# A Nanobody Against the Transcriptional Regulator YybR

The surface this nanobody covers is mostly helical, with loops at its edges, and it mixes hydrophobic side chains with charged and polar ones. It belongs to YybR, a putative helix-turn-helix transcriptional regulator from Pseudomonadota. All the structures and binding outcomes here are predictions from a modeled interface, and none is measured.

Target sequence: MTKPTQKRGTGCPVTFALDSFGDRWSLIIIRDIMVHGKKTYTAFLESDESIATNILINRLKQLETDGIVKKTRDPENRRSYTYTLTSKGRDLAPVLMEMIRWSGKYDTRPEAMKDAANAITQDPEDFERRLRETAP

Starting nanobody: QVKLQESGGGLVQPGESLTLSCAVSVRISSAPSLGWYRQAPGKQREMVASIWGKHILIYLDSVKGRFTVSRDNTKNTVKLQMNSLKPEDTAIYYCNAAILSGGRRYDYWGQGTQVTVSS

Co-folded model of the target and the binder:
Amino acid sequence: MTKPTQKRGTGCPVTFALDSFGDRWSLIIIRDIMVHGKKTYTAFLESDESIATNILINRLKQLETDGIVKKTRDPENRRSYTYTLTSKGRDLAPVLMEMIRWSGKYDTRPEAMKDAANAITQDPEDFERRLRETAP
Amino acid sequence: QVKLQESGGGLVQPGESLTLSCAVSVRISSAPSLGWYRQAPGKQREMVASIWGKHILIYLDSVKGRFTVSRDNTKNTVKLQMNSLKPEDTAIYYCNAAILSGGRRYDYWGQGTQVTVSS
């Protein structure tokens, strides 16, 4: 049912990144792990952006196949799994930070979280450390 | 019905400290956002300090280094430690919590607590 995104063999680093997390949902899952500490399928379904179940299943499998997340059996619920970031996955923290900076510059809506970009400017090392520490 | 109750406001001299506390009537451990806003007379309400997700801290530039926001998930409280207070910190301070219910985000506000720093 789930099929990983086919990798394009161009060698372009932008293409490589997009083939790993260039869809609308993969970086939202990464944000939910890093920012909100989510680890379970059920927790990811509670995303503010309302991800559909079939999309979530597919994206989690792709992230696991690409070595960005590690799936392990939940010790508290033997029929479910937890998802944690690998070292490769934690290295997406600077990517997320640059997305936040860009969004802070251009999102003019009243509900925009522009202050997150300011927090990165104030202390980028602390912000990155806190994103990376979401893995228990 | 989600309720937020602020406490700890008052009148202080410049350079003094206050601790604001906000009791939330529901669990906050998975709250997408918790924080403090303030509104001075004739001014727009502004974010003072926020906890985004588990522990990402966001501060207004003018309070960074003086104020510290924290949460206690066991007691369902959010706190704001305000040190080195200045007359320009005078405002009504509001607690804000984003709570997920039925997979949907709802924002709740307290009634506010007055902080006055003598000029």
């Amino acid at each position: 049912m789930t099929k990983p995104t086919q990798k394009r063999g161009t060698g372009c680093p932008v293409t490589f990144a997009l083939d790993s997390f260039g869809d609308r949902w993969s970086l939202i899952i990464i944000r939910d792990i890093m920012v909100h500490g989510k680890k379970t399928y059920t927790a990811f379904l509670e995303s503010d952006e309302s991800i559909a179940t079939n999309i979530l299943i597919n994206r989690l499998k792709q992230l696991e196949t690409d070595g960005i997340v590690k799936k392990t059996r939940d010790p508290e619920n033997r029929r479910s799994y937890t998802y944690t970031l690998t070292s490769k996955g934690r290295d997406l923290a600077p990517v997320l930070m640059e997305m936040i900076r860009w969004s802070g510059k251009y999102d003019t809506r009243p509900e925009a979280m522009k202050d997150a970009a300011n927090a990165i400017t104030q202390d980028p090392e602390d912000f990155e450390r806190r994103l990376r520490e979401t893995a228990p | 019905q989600v309720k937020l109750q602020e406490s700890g406001g008052g009148l202080v001299q410049p350079g003094e400290s206050l601790t604001l506390s906000c009791a939330v009537s529901v669990r906050i451990s998975s709250a997408p956002s918790l924080g403090w806003y303030r509104q001075a007379p004739g001014k727009q309400r502004e974010m003072v300090a926020s906890i985004w997700g588990k522990h990402i801290l966001i501060y207004l530039d003018s309070v960074k280094g003086r104020f510290t926001v924290s949460r206690d998930n066991t007691k369902n409280t959010v706190k704001l430690q305000m040190n080195s207070l200045k007359p320009e910190d005078t405002a009504i301070y509001y607690c804000n919590a984003a709570i997920l219910s039925g997979g949907r985000r709802y924002d709740y506000w307290g009634q506010g607590t007055q902080v006055t720093v003598s000029s």

Residues are numbered sequentially along each chain, without an antibody numbering scheme. The binder meets the target mainly through CDR2, with further contacts from the framework and CDR3. Each variant carries one substitution and is compared with the template, meaning the best design so far.

## 1. Trp52Tyr

Q: In CDR2, the binder's Trp52 lies against the target's Val35, Ile100, Met113 and Ala116. What happens when tyrosine takes its place?

A: The substitution is expected to hurt badly, so the starting design remains the template. Tyr52 keeps Val35 and Ala116 but no longer reaches Ile100 or Met113. Elsewhere, the binder's Ile56 trades target Arg130 for Val35, its Leu100 meets target Asp48, and its Tyr59 and Lys64 both lose target Gln122. Tyrosine's single ring is probably too small to cover the hydrophobic patch that tryptophan spans.

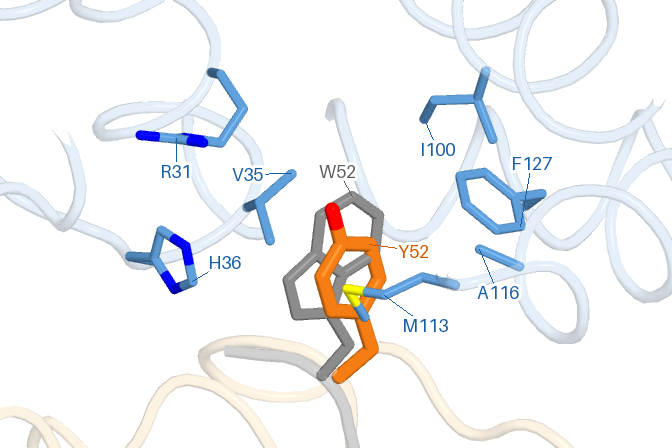
Trp52Tyr, with the old side chain in gray, the new one in orange and target residues, including Val35, Ile100, Met113 and Ala116, in blue. These views use one predicted model apiece and draw its polar contacts as dashes; the description keeps to bonds found in a majority of the models.

## 2. Gly53Lys

Q: The binder's Gly53, also in CDR2, only grazes the target's Val35 and His36. How does a long, positively charged lysine fare here?

A: The calculation strongly disfavors it. The variant has no reliably modeled position on the target, so there are no new contacts to read. Glycine may be needed because space is tight, or because it allows a backbone turn that other residues make less easily.

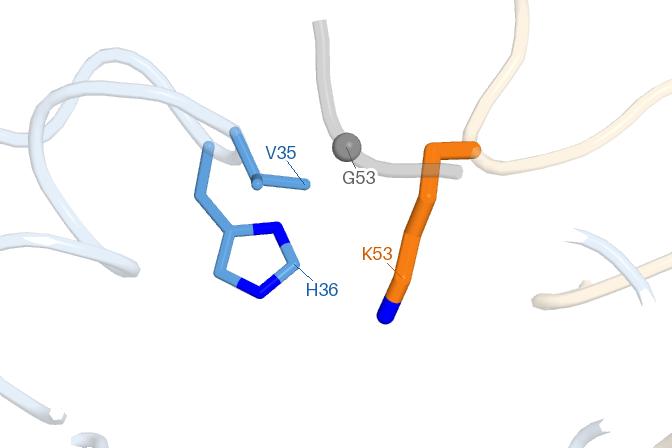
Gly53Lys, shown with the target's Val35 and His36.

## 3. Ile58Arg

Q: The binder's Ile58, in CDR2, rests on Asp115, Ala116 and Ala119 of a target helix. What does arginine do in this position?

A: Arginine is expected to hurt a great deal, and the model cannot settle on a bound arrangement. A salt bridge to Asp115 looks possible on paper, but the neighboring alanines offer a charged group nothing to pair with. The long, polar side chain probably fits poorly against this face of the helix.

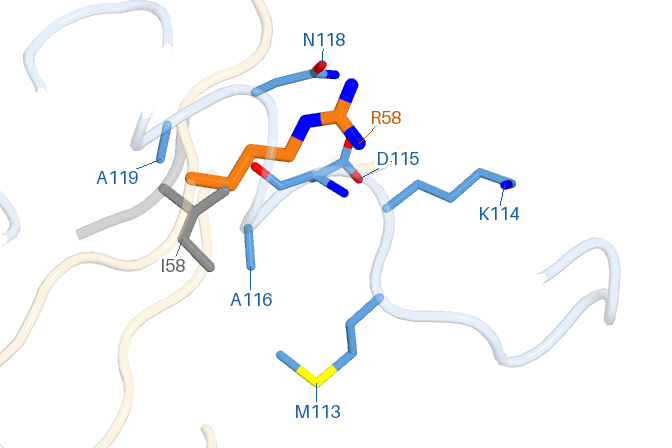
Ile58Arg, with the variant laid onto the template's pose near the target's Asp115, Ala116 and Ala119.

## 4. Gly53His

Q: Histidine is shorter than lysine and usually uncharged. What follows when it replaces the binder's Gly53, at the fringe of target Val35 and His36?

A: This variant is also heavily disfavored by the calculation, with no trustworthy placement on the target. That makes lysine's charge an unlikely sole explanation for the earlier result. Added bulk or lost backbone freedom would account for both.

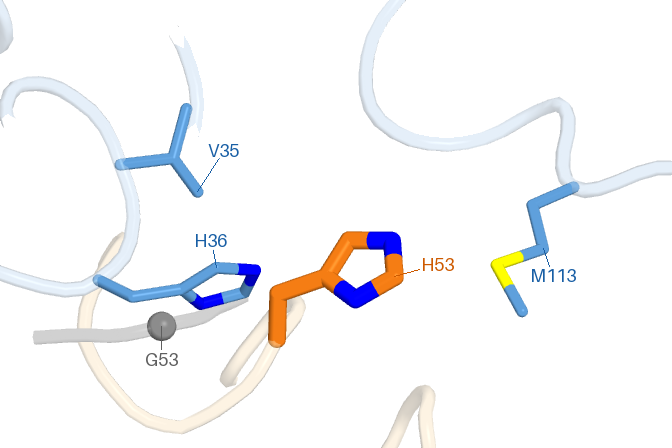
Gly53His beside the target's Val35, His36 and Met113.

## 5. Leu57Ile

Q: The binder's Leu57, in CDR2, leans on the target's Arg130. What is the effect of switching to its isomer, isoleucine?

A: The switch is expected to hurt, though less than the preceding substitutions, and Leu57 stays. Ile57 only brushes Arg130. In the binder's framework, Asp61 gains close contact with target Gln122 while Lys64 loses it. Isoleucine branches at the beta carbon, next to the backbone, whereas leucine branches one carbon farther out. That shape likely lets leucine lie better along arginine's side chain.

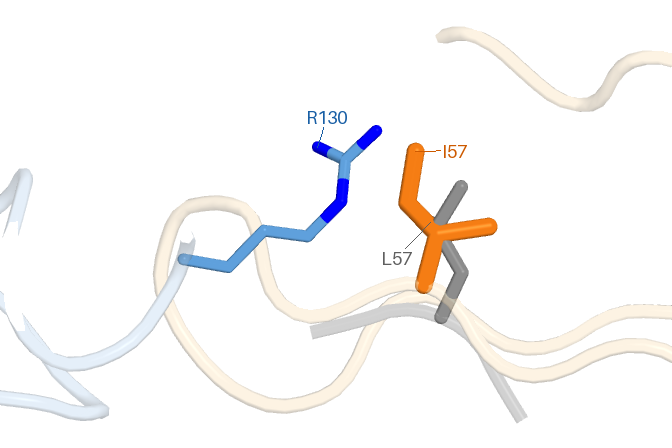
Leu57Ile and the target's Arg130.

## 6. Gly53Tyr

Q: Tyrosine offers a broad aromatic face. How does it do in place of the binder's Gly53, which makes only glancing contact with target Val35 and His36?

A: The calculation disfavors it by a wide margin and again gives no dependable complex. Lysine, histidine and tyrosine differ in chemistry but are all far larger than glycine, which points to a constraint of space or loop shape. A small residue such as alanine is untested.

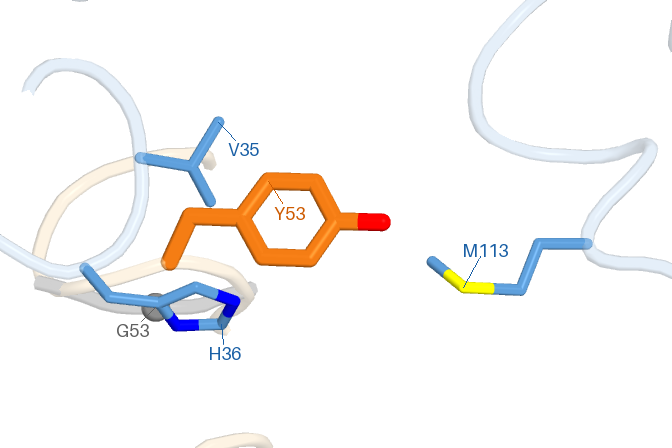
Gly53Tyr, overlaid on the template's pose with the target's Val35, His36 and Met113.

## 7. Ile56Tyr

Q: In CDR2, the binder's Ile56 nestles against the target's Phe127, Arg130 and Leu131. What comes of putting tyrosine there?

A: Predicted binding is expected to suffer severely, and the binder's position becomes uncertain. Phenylalanine, leucine and the carbon stem of arginine make a largely nonpolar seat that suits a compact aliphatic residue. Tyrosine's rigid ring and polar hydroxyl may be hard to accommodate in it.

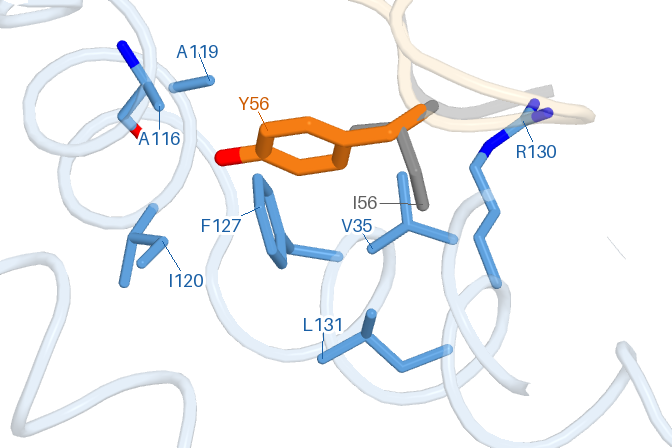
Ile56Tyr, superimposed on the template's pose among target residues including Val35, Phe127, Arg130 and Leu131.

## 8. Ile58Val

Q: Valine is isoleucine with one carbon fewer. What does that trim do to the binder's Ile58, which contacts target Asp115, Ala116 and Ala119?

A: The trim is expected to hurt, so the template is unchanged. Val58 keeps Asp115 and Ala119 but loses Ala116. The binder's Lys54 picks up target His36, while its Ile56 loses target Leu131 and its Lys64 loses target Gln122. Valine may be too short to seat the loop well, with effects that spread to other residues.

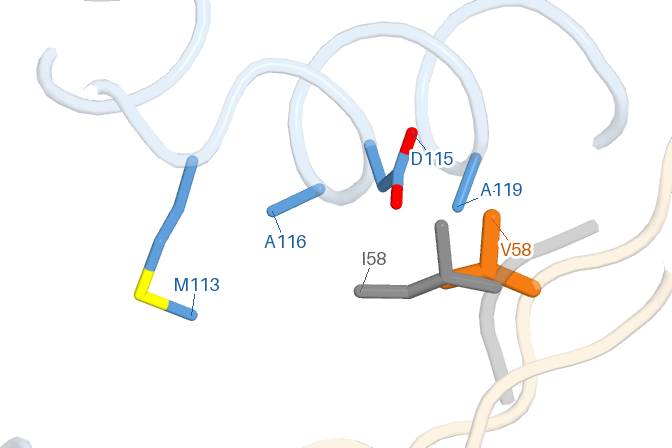
Ile58Val with the target's Met113, Asp115, Ala116 and Ala119.

## 9. Arg105Trp

Q: The binder's Arg105, in CDR3, forms a salt bridge with Asp48 in a target loop. How does tryptophan compare?

A: Tryptophan is sharply disfavored by the calculation, which cannot place the variant with any certainty. A neutral ring cannot make the salt bridge, and this part of the target is acidic, with Glu46 also nearby. Loss of the charge pair is the likely cause, although a single substitution cannot separate that from the added bulk.

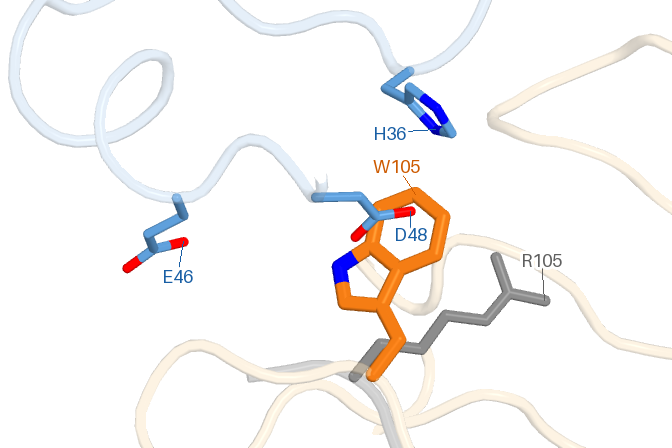
Arg105Trp, laid onto the template's pose near the target's His36, Glu46 and Asp48.

## 10. Ile58Leu

Q: Leucine has the same atoms as isoleucine, differently branched. What happens when it replaces the binder's Ile58 against target Asp115, Ala116 and Ala119?

A: The calculation favors it, and the Leu58 variant becomes the template. Leu58 keeps close contact with Asp115 alone, so its own contacts do not explain the gain. They also show that losing Ala116 cannot by itself explain the valine result. In this model, the binder's Trp52 also reaches target Phe127 and its Ile56 reaches target Val35. Leucine may keep a suitable size while letting the loop settle more comfortably.

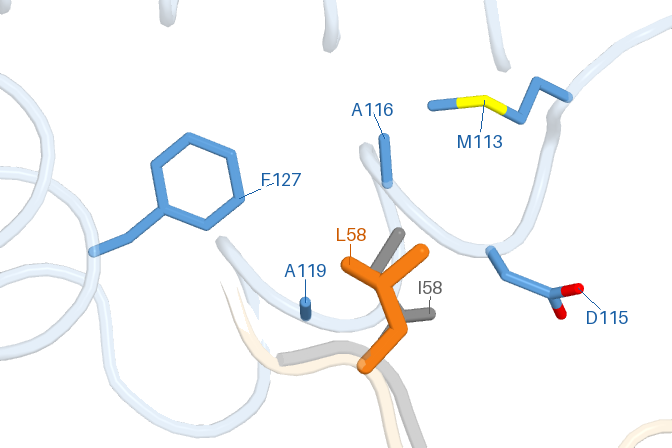
Ile58Leu, shown with target residues including Asp115, Ala116, Ala119 and Phe127.

## 11. Trp52Tyr on the Leu58 template

Q: The binder's Trp52 now touches target Val35, Ile100, Met113, Ala116 and Phe127. How does tyrosine fare in this setting?

A: Once more, it is expected to hurt greatly. Tyr52 retains only Val35 and Ala116, and the binder's Ile56 again loses target Arg130. The same pattern on both templates supports the inference that this patch needs the full breadth of tryptophan's fused rings.

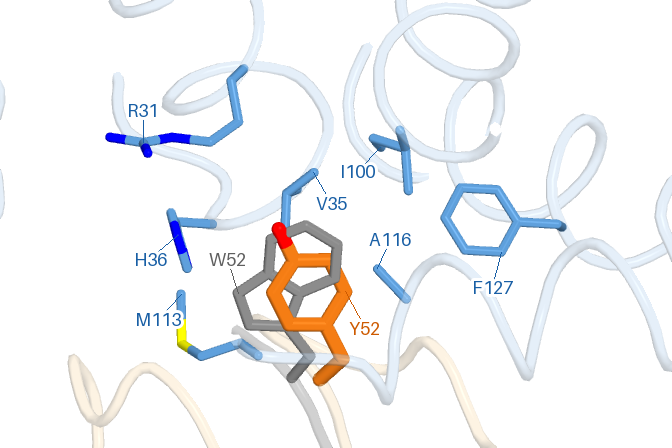
Trp52Tyr on the Leu58 template, with target residues including Val35, Ile100, Met113, Ala116 and Phe127.

## 12. Leu57Thr

Q: The binder's Leu57 still lies along target Arg130. What is the result of substituting threonine, which is smaller and carries a hydroxyl?

A: Threonine is strongly disfavored by the calculation. Thr57 makes only marginal contact with Arg130, much as Ile57 did. Both replacements are beta-branched, and threonine is also shorter and more polar. The position appears to call for nonpolar bulk held farther from the backbone.

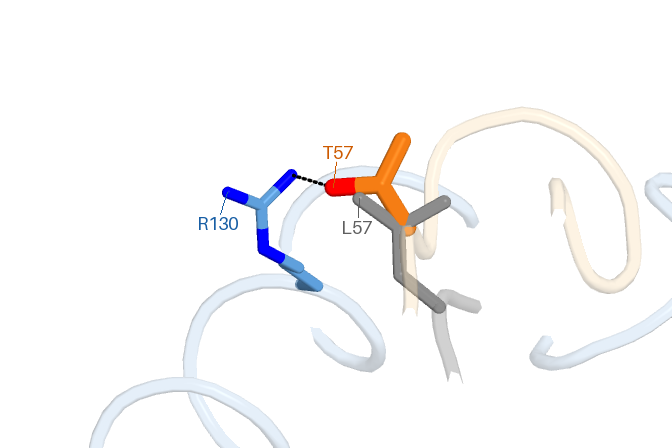
Leu57Thr next to the target's Arg130.

## 13. Tyr59Asn

Q: The binder's Tyr59, in CDR2, hydrogen-bonds through its backbone to the target's Gln122. What happens when its side chain becomes asparagine?

A: A large drop in predicted binding follows, so the substitution is expected to hurt. Asn59 hardly meets Gln122. The binder's Lys64 also loses Gln122, and its His55 loses a backbone hydrogen bond to target Arg130. Asparagine has the same backbone atoms as tyrosine, so the effect is presumably indirect: the ring may brace this stretch of the nanobody and keep those atoms in position.

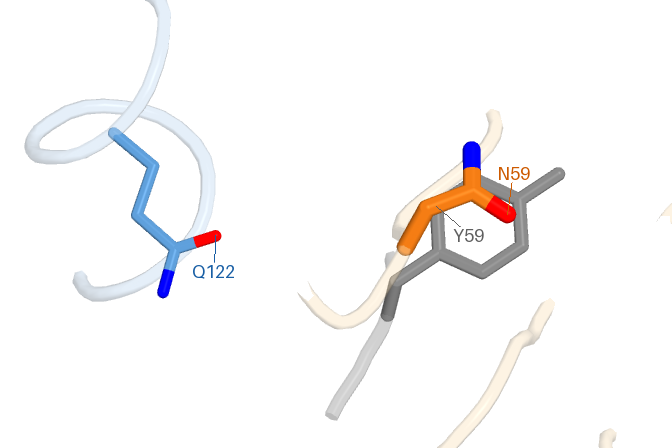
Tyr59Asn and the target's Gln122.

## 14. Ile56Asp

Q: In the current template, the binder's Ile56 contacts target Val35, Phe127, Arg130 and Leu131. How does negatively charged aspartate do here?

A: The calculation weighs heavily against it and finds no convincing bound arrangement. Aspartate could in principle pair with Arg130, but its other neighbors would be hydrophobic, and stripping water from a charge is costly. Together with the tyrosine variant, this suggests the site needs a side chain that is both compact and nonpolar.

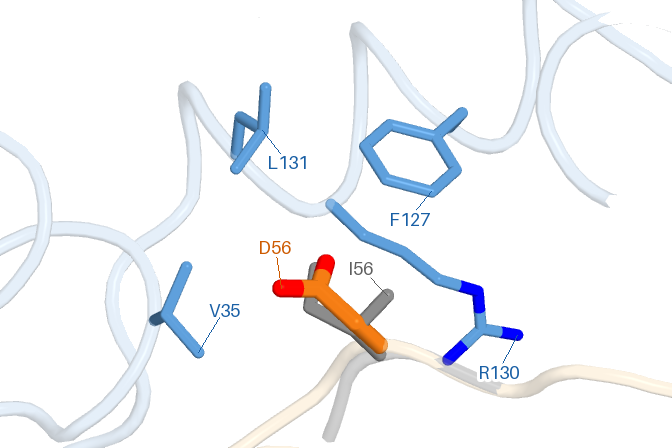
Ile56Asp, overlaid on the template's pose with the target's Val35, Phe127, Arg130 and Leu131.

## 15. Leu58Phe

Q: The binder's Leu58 rests against target Asp115. What does phenylalanine, a larger hydrophobic residue, do in its place?

A: It is expected to hurt substantially, and Leu58 is kept. The binder shifts on the target, leaving Phe58 scarcely in touch with Asp115. The binder's Trp52, His55 and Leu57 gain contacts with target Arg31, Leu131 and Asp115, respectively. However, His55 loses its hydrogen bonds with target Arg130, and Ile56 loses target Phe127. The ring probably takes up too much room and pushes CDR2 out of register.

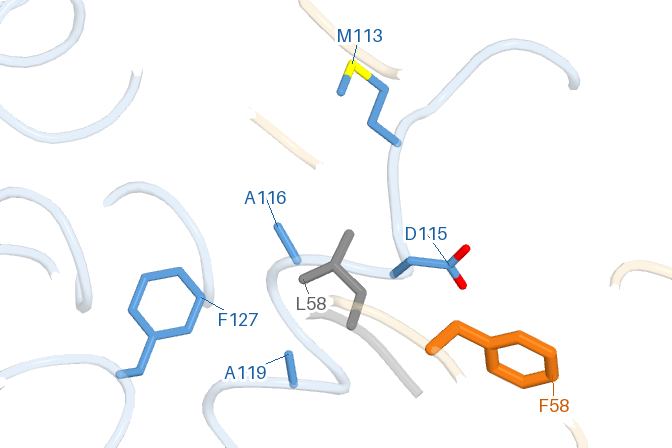
Leu58Phe among the target's Met113, Asp115, Ala116, Ala119 and Phe127.

## 16. Lys54Ile

Q: The binder's Lys54, in CDR2, makes a backbone-to-backbone hydrogen bond with target Val35 and also hydrogen-bonds to the backbone of target Pro136. What is the effect of isoleucine here?

A: Isoleucine is expected to help, and this variant becomes the template. The backbone bond to Val35 survives, the bond to Pro136 goes, and Ile54 settles against target His36 and Gly37. A bond from a flexible lysine to the very end of the target chain may be worth little, whereas a compact hydrophobic side chain can cover surface right beside the backbone bond.

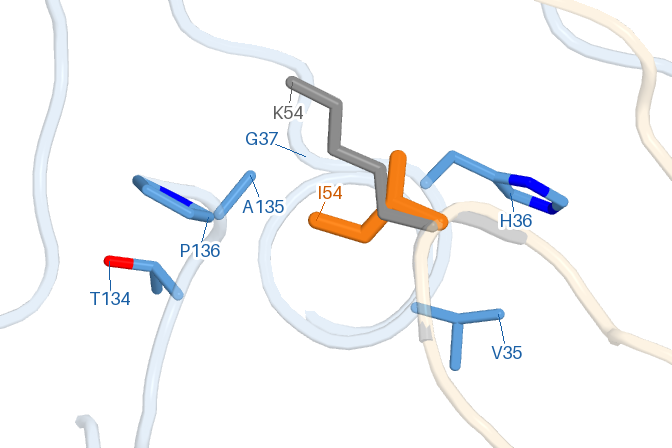
Lys54Ile with target residues including Val35, His36, Gly37 and Pro136.

## What the predictions favor on YybR

The best design overall carries Ile58Leu and Lys54Ile. It is predicted to bind better than the starting nanobody, and its interface is modeled with confidence.

Final nanobody: QVKLQESGGGLVQPGESLTLSCAVSVRISSAPSLGWYRQAPGKQREMVASIWGIHILLYLDSVKGRFTVSRDNTKNTVKLQMNSLKPEDTAIYYCNAAILSGGRRYDYWGQGTQVTVSS

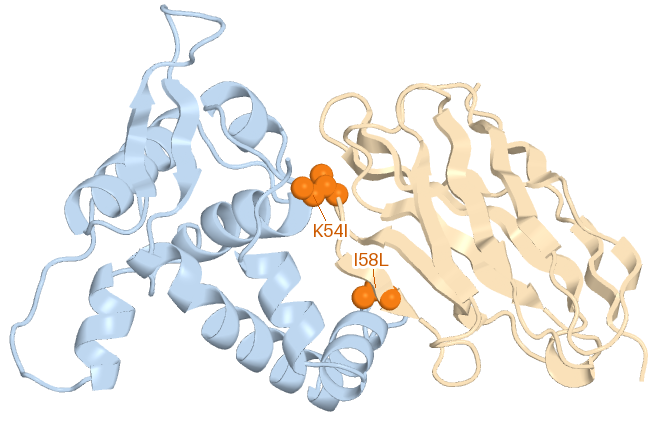
The whole final complex, with the target in pale blue, the binder in pale orange and the side chains that differ from the start as orange spheres.

The predictions favor a closely fitted, mostly hydrophobic CDR2. The binder's Trp52 spans target Val35, Ile100, Met113, Ala116 and Phe127, while its Ile56 sits among target Val35, Phe127, Arg130 and Leu131. Of the residues tried, isoleucine does best at binder position 54, against target His36 and Gly37. Leucine does best at positions 57 and 58, against target Arg130 and Asp115, respectively.

Polar contacts surround this core. The binder's Ile54 bonds to target Val35 through the backbone, its Tyr59 to Gln122, and its Arg105 pairs with Asp48. The modeled bonds from binder His55 to target Arg130 and Glu133, and from binder Asp61 to target Asn118 and Gln122, are not tested by substitution.

On the binder, the calculation disfavors a smaller ring at 52, large side chains in place of Gly53, beta-branching at 57, and the replacement of Tyr59 by asparagine or Arg105 by tryptophan. At 56 and 58 it disfavors the aromatic and charged residues tried, even with an opposite charge nearby on the target, and at 58 it also disfavors the shorter valine.